The binder covers a patch on the tail completion protein gp17 from Dialister invisus, made of two helical stretches and the loops that follow them. Leucines and aromatic rings lie there among charged side chains, and the 93-residue minibinder lays its first and fifth helices across them. All structures and outcomes here are computed, with each change judged from a predicted complex and nothing measured.

Target sequence: MALKIPFNAVQKALYELLSKGQTVPVTEHIPTGQEEFPYIWIGASNDVPENDNKTNDIHLLTQEIDLWSDQGGTLEINNIMNDVIFLVTHYKLRMPGYHVINTEVVSVASNGELYQDGFTAYHGKIILHFEIQQEVK

Starting binder: GLTPEQALKRARGRLELLADSDPEDGREVLERIRAGEDGPDVILDVLAEITPESAEVARAILRDADGASDEELIALDDVVDLLAEAASERRRQ

Each mutant is built on the working design, meaning the best one so far, and compared with it.

A68->S changes a binder loop residue that has no steady contact with the target. The mutant is predicted to outperform the starting design by a wide margin, and it becomes the working design. S68 stays clear of the target too, although binder Q6 now rests against target T23. Serine could steady the loop through a local hydrogen bond, but the contacts don't explain a gain this large.

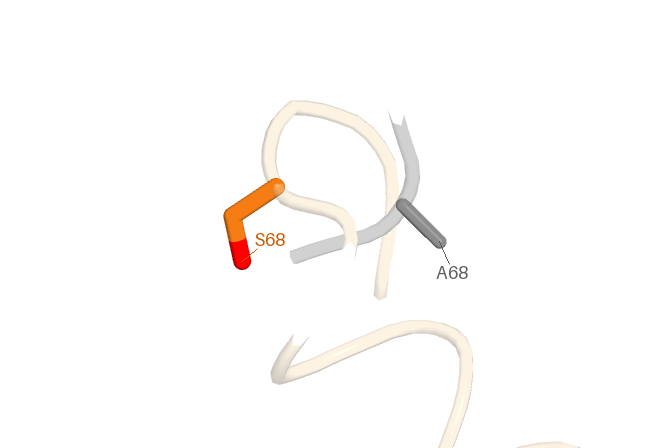
A68->S, with no target residue near enough to draw; close-ups show the old side chain in gray, the new one in orange and target residues in blue. Here and below, any dashes link polar atoms that lie close in one sampled model; the text follows the consensus of the predictions, so the two can differ.

R91->L replaces a helix 5 arginine that hydrogen-bonds to the backbone of target H90 and leans on target K92. The change compromises predicted affinity. Leucine makes no lasting contact, probably because it is shorter and has no side-chain donor to offer the backbone.

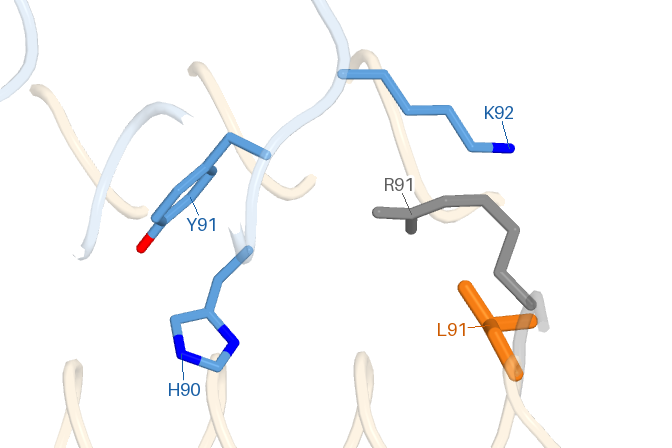
R91->L beside target H90, Y91 and K92.

D20->E lengthens an acid on helix 1 that, in the working design, only grazes target K20 and R94. My guess from the prediction is that binding is essentially unchanged, so D20 stays. Glutamate does form a salt bridge with K20 and lies against R94. Water competes well for exposed charges, which may be why the new pair earns so little.

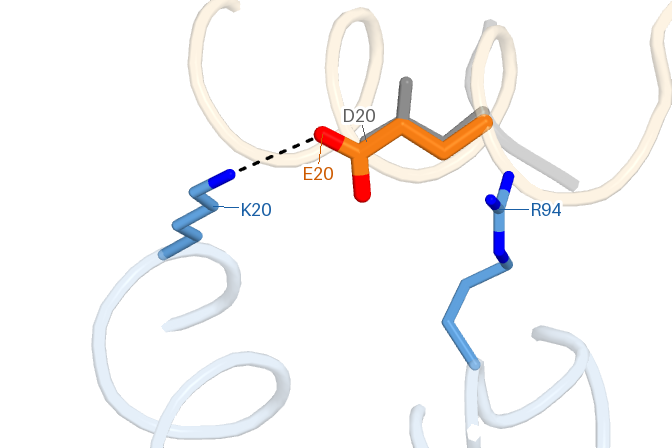
D20->E with target K20 and R94.

K9->R exchanges one basic residue for another on helix 1, where the lysine just brushes target T23. The computed verdict is neutral, and K9 is kept. Arginine finds no regular partner, suggesting that this position contributes little with either side chain.

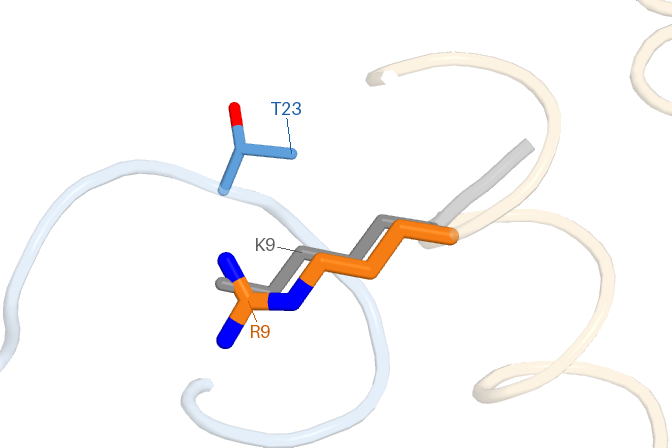
K9->R near target T23.

T51->N alters another binder loop position that sits away from the target. Swap it in and you get a stronger binder in the model, so N51 joins S68 in the working design. The asparagine makes no steady target contact, but binder S21 gains a hydrogen bond to the backbone of target K92. Asparagine suits many turn shapes, so an indirect effect through the loop is plausible, though unproven.

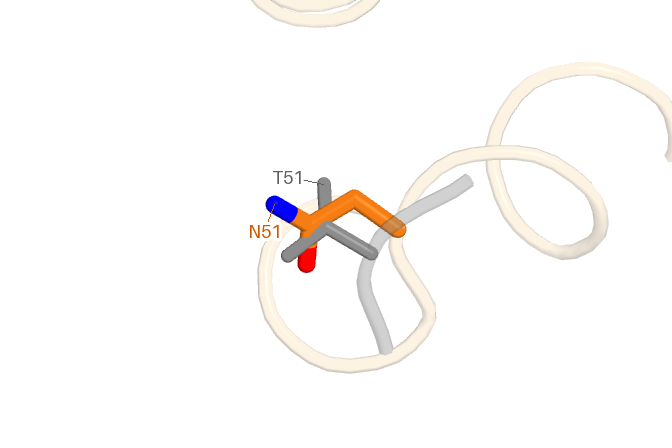
T51->N, with no target residue close enough to show.

L17->D puts an acid in place of the helix 1 leucine that nestles against target L17, K20 and Y91. This mutant is predicted to bind far worse. The model cannot place it on the target with confidence, so there are no new contacts to read. The likely trouble is that a carboxylate must give up its water to enter a site lined by a leucine, a ring and the hydrocarbon stem of a lysine.

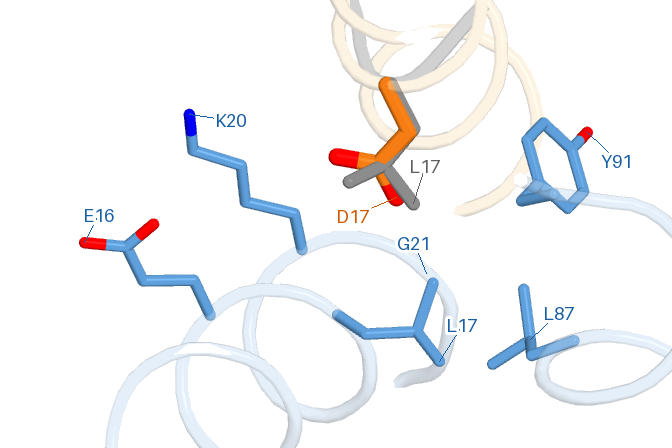
L17->D overlaid on the working design's pose, among target E16, L17, K20, G21, L87 and Y91.

S88->E enlarges a small helix 5 residue that sits against target H90. The mutant underperforms the working design in the prediction. Glutamate still touches H90, but binder R92 loses a hydrogen bond that it makes to the backbone of target T89 in the working design. The acid, one helical turn from R92, may draw that arginine away or simply crowd the spot.

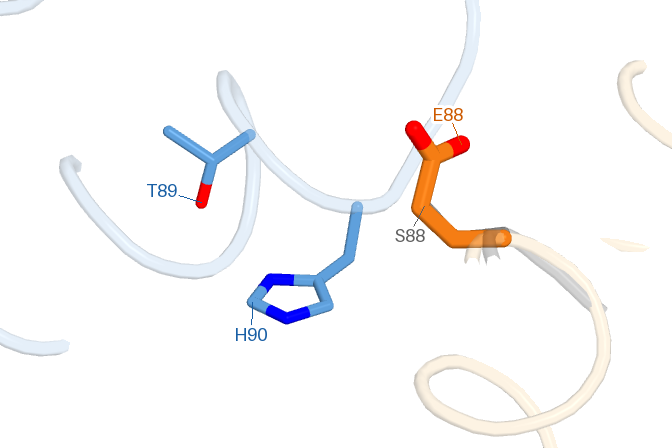
S88->E next to target T89 and H90.

D81->E adds one methylene to a helix 5 acid lying on target F86. The change spares predicted affinity without improving it, and it is not carried forward. Glutamate keeps the F86 contact, while binder R10 picks up target G21 and binder R14 picks up F86. Either acid seems to serve here, and extra contacts evidently need not mean a better design.

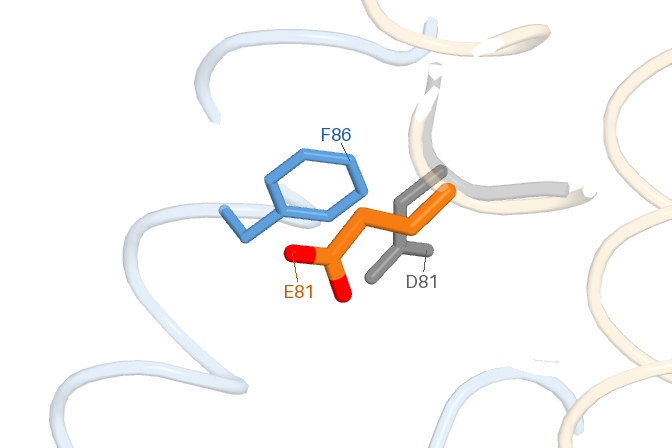
D81->E against target F86.

R14->Y replaces a helix 1 arginine with several jobs. It forms a salt bridge with target D83, hydrogen-bonds to the backbone of target G21, and fits against target G21, L87 and Y91. Going by the model, I expect this to weaken binding drastically. No reliable bound arrangement emerges. Tyrosine has no positive charge for D83, and its rigid ring probably cannot follow the path of a flexible arginine.

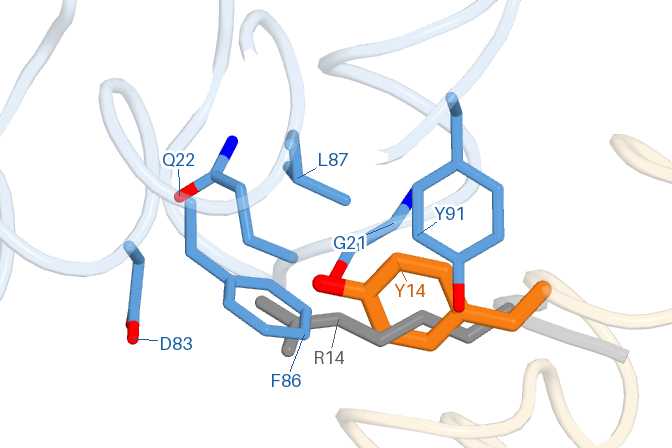
R14->Y among target G21, Q22, D83, F86, L87 and Y91.

E85->A trims a helix 5 glutamate that spans target F86 and H90. The predicted result is a loss. Alanine leaves F86 and only skims H90, and the bond from binder R92 to target T89 disappears. The glutamate had no salt bridge to the target, so its value may lie in having the length to cover both rings.

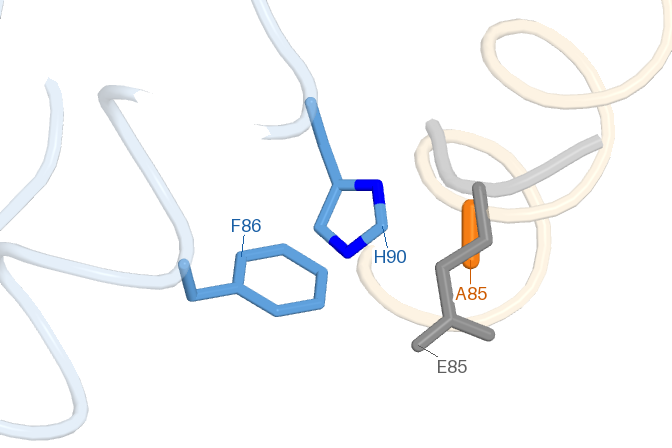
E85->A facing target F86 and H90.

I43->T makes a helix 3 residue smaller and more polar, at a position with no regular target contact. With threonine there, the binder ends up much weaker in the prediction. T43 does not engage the target either, and binder S21 loses its hydrogen bond to target K92. I suspect the isoleucine supports the binder's own core, since the interface contacts alone don't account for such a drop.

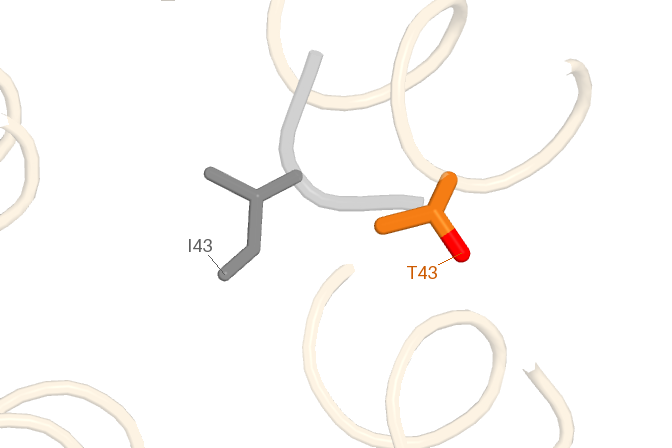
I43->T, with the earlier binder overlaid on the new pose and no target residue within drawing range.

L17->E tries a longer acid where the binder's leucine meets target L17, K20 and Y91. The modelled binding is far worse. As with aspartate, no trustworthy placement is found. Extra reach and a nearby target lysine apparently cannot make up for putting a charge on this greasy spot.

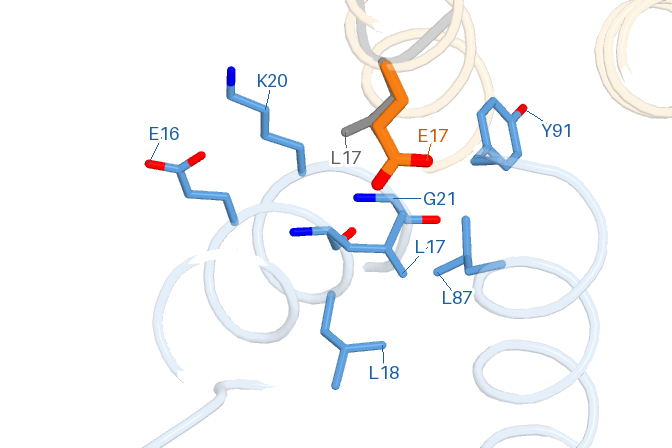
L17->E overlaid on the working design's pose, with target E16, L17, L18, K20, G21, L87 and Y91.

R14->N puts a short, neutral amide where arginine links target D83, G21, L87 and Y91. The mutant is computed to fall far below the working design. Asparagine keeps a hydrogen bond to the G21 backbone and both touches and hydrogen-bonds to Y91, but the D83 salt bridge and the L87 contact are gone. Binder E16 gains a salt bridge to target K20, while binder R10, S21 and E85 lose their packing against target Q22, K92 and F86, respectively. Hydrogen bonding alone seems a poor substitute for arginine's charge and length.

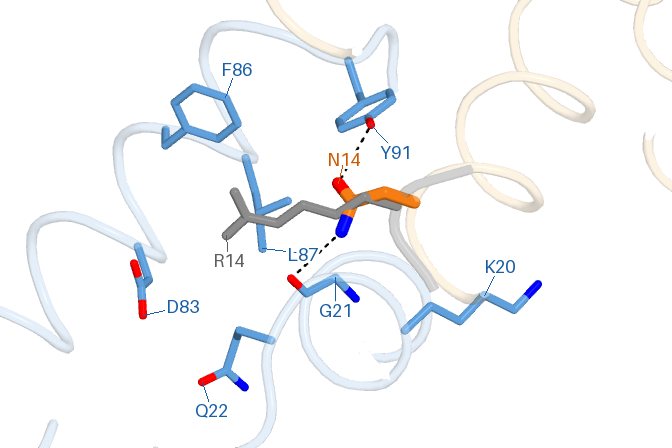
R14->N with target K20, G21, Q22, D83, F86, L87 and Y91.

R91->W brings a large aromatic to the binder position that bonds to the target H90 backbone and lies along the like-charged target K92. The change reduces predicted affinity. Tryptophan settles against target Y91 and K92, but the H90 bond is lost, as is the one from binder S21 to K92. Leucine also lacked the H90 bond, which suggests that it is worth more than added hydrophobic surface or relief from charge repulsion.

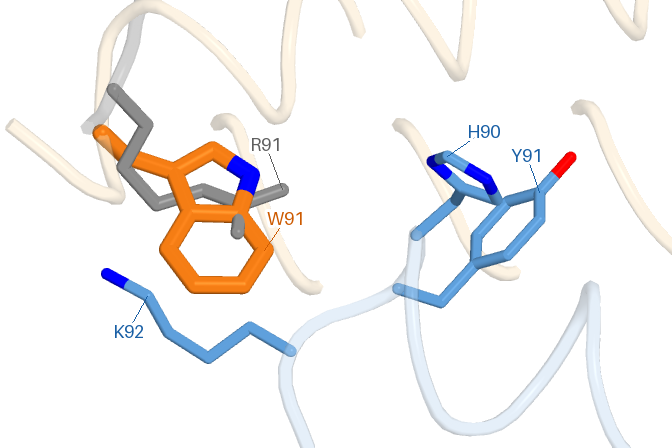
R91->W alongside target H90, Y91 and K92.

R92->V removes the helix 5 arginine that hydrogen-bonds to the target T89 backbone. My reading of the model is that this weakens binding. Valine has no stable contact with the target, and binder S21 and R91 lose their hydrogen bond and packing, respectively, with target K92. A new salt bridge from binder D20 to target K20 does not make up the difference. Valine probably lacks the reach and the donor needed to hold this edge down.

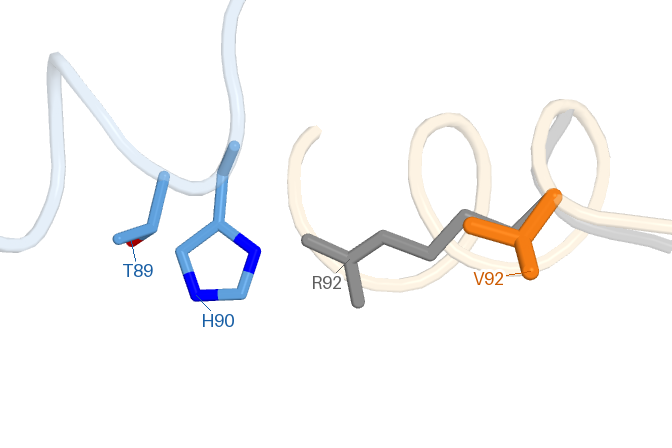
R92->V near target T89 and H90.

L17->M keeps a hydrophobic side chain on the binder at the site formed by target L17, K20 and Y91. The computed verdict is a loss, though milder than with either acid. Methionine touches the same residues. Elsewhere, binder E16 pairs with target K20 and binder S88 hydrogen-bonds to target H90, while binder E85 slips off target F86. Hydrophobic character seems to preserve the site, with leucine's compact, branched shape likely fitting it better.

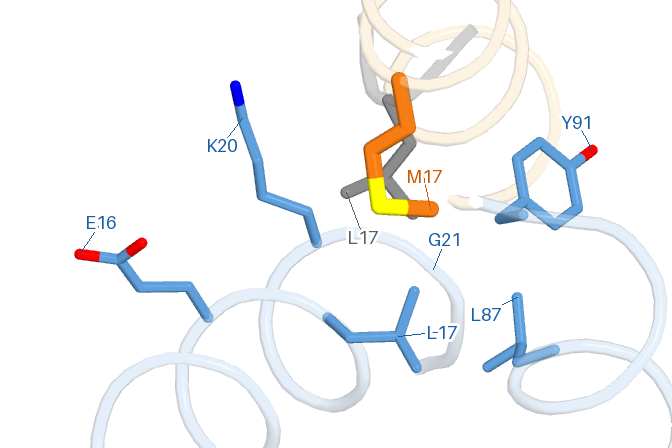
L17->M among target E16, L17, K20, G21, L87 and Y91.

R14->I offers a branched hydrocarbon in place of the arginine that reaches target D83, G21, L87 and Y91. Make that swap and the binder is predicted to be far weaker. The model settles on no convincing complex. Isoleucine might suit L87 and Y91, but like tyrosine and asparagine it is unable to pair a charge with D83, and it also has no side-chain donor for G21.

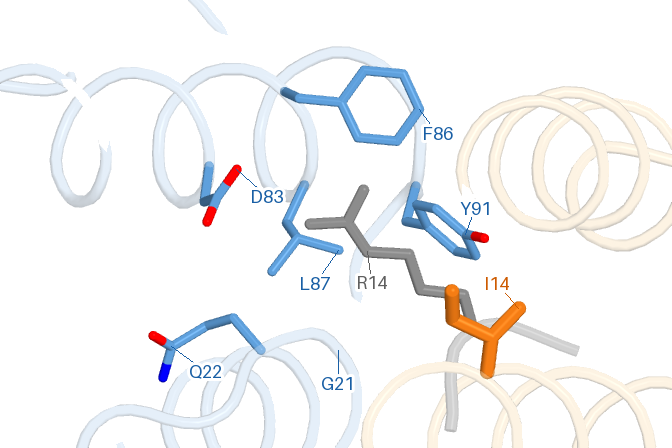
R14->I with target G21, Q22, D83, F86, L87 and Y91.

The best design overall is the starting binder with A68->S and T51->N. It is predicted to bind far better than the start, with a confidently modelled interface, although neither changed residue makes steady contact with the target.

Final binder: GLTPEQALKRARGRLELLADSDPEDGREVLERIRAGEDGPDVILDVLAEINPESAEVARAILRDADGSSDEELIALDDVVDLLAEAASERRRQ

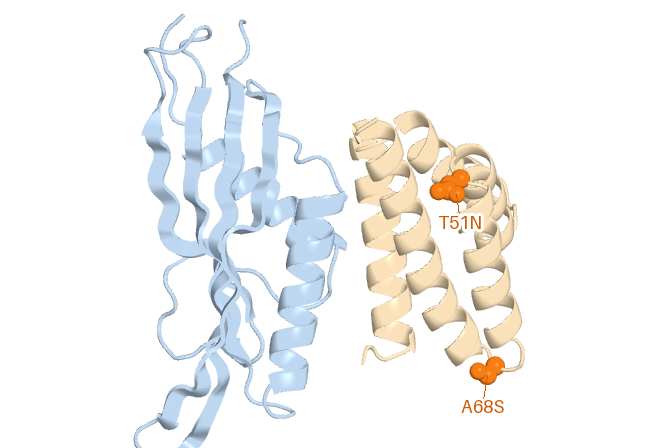
The final complex, with the target in pale blue, the binder in pale orange and the side chains that differ from the start as orange spheres.

For this target, the predictions favor two anchors on binder helix 1. Position 14 wants arginine, which pairs with target D83, bonds to the G21 backbone and lies over L87 and Y91. Position 17 wants leucine against target L17, K20 and Y91. Binder R10, L18 and S21 add contacts around them, but were not varied.

On helix 5, the model prefers a long side chain such as glutamate at 85 across target F86 and H90, serine over glutamate at 88, and arginines at 91 and 92 to reach the backbone of target H90 and T89. Conservative swaps at binder positions 9, 20 and 81 make little predicted difference.

Away from the interface, the predictions favor S68, N51 and a retained I43. They argue most strongly against an acid at 17, replacing R14 or putting threonine at 43, and more moderately against trading either helix 5 arginine for a hydrophobic residue.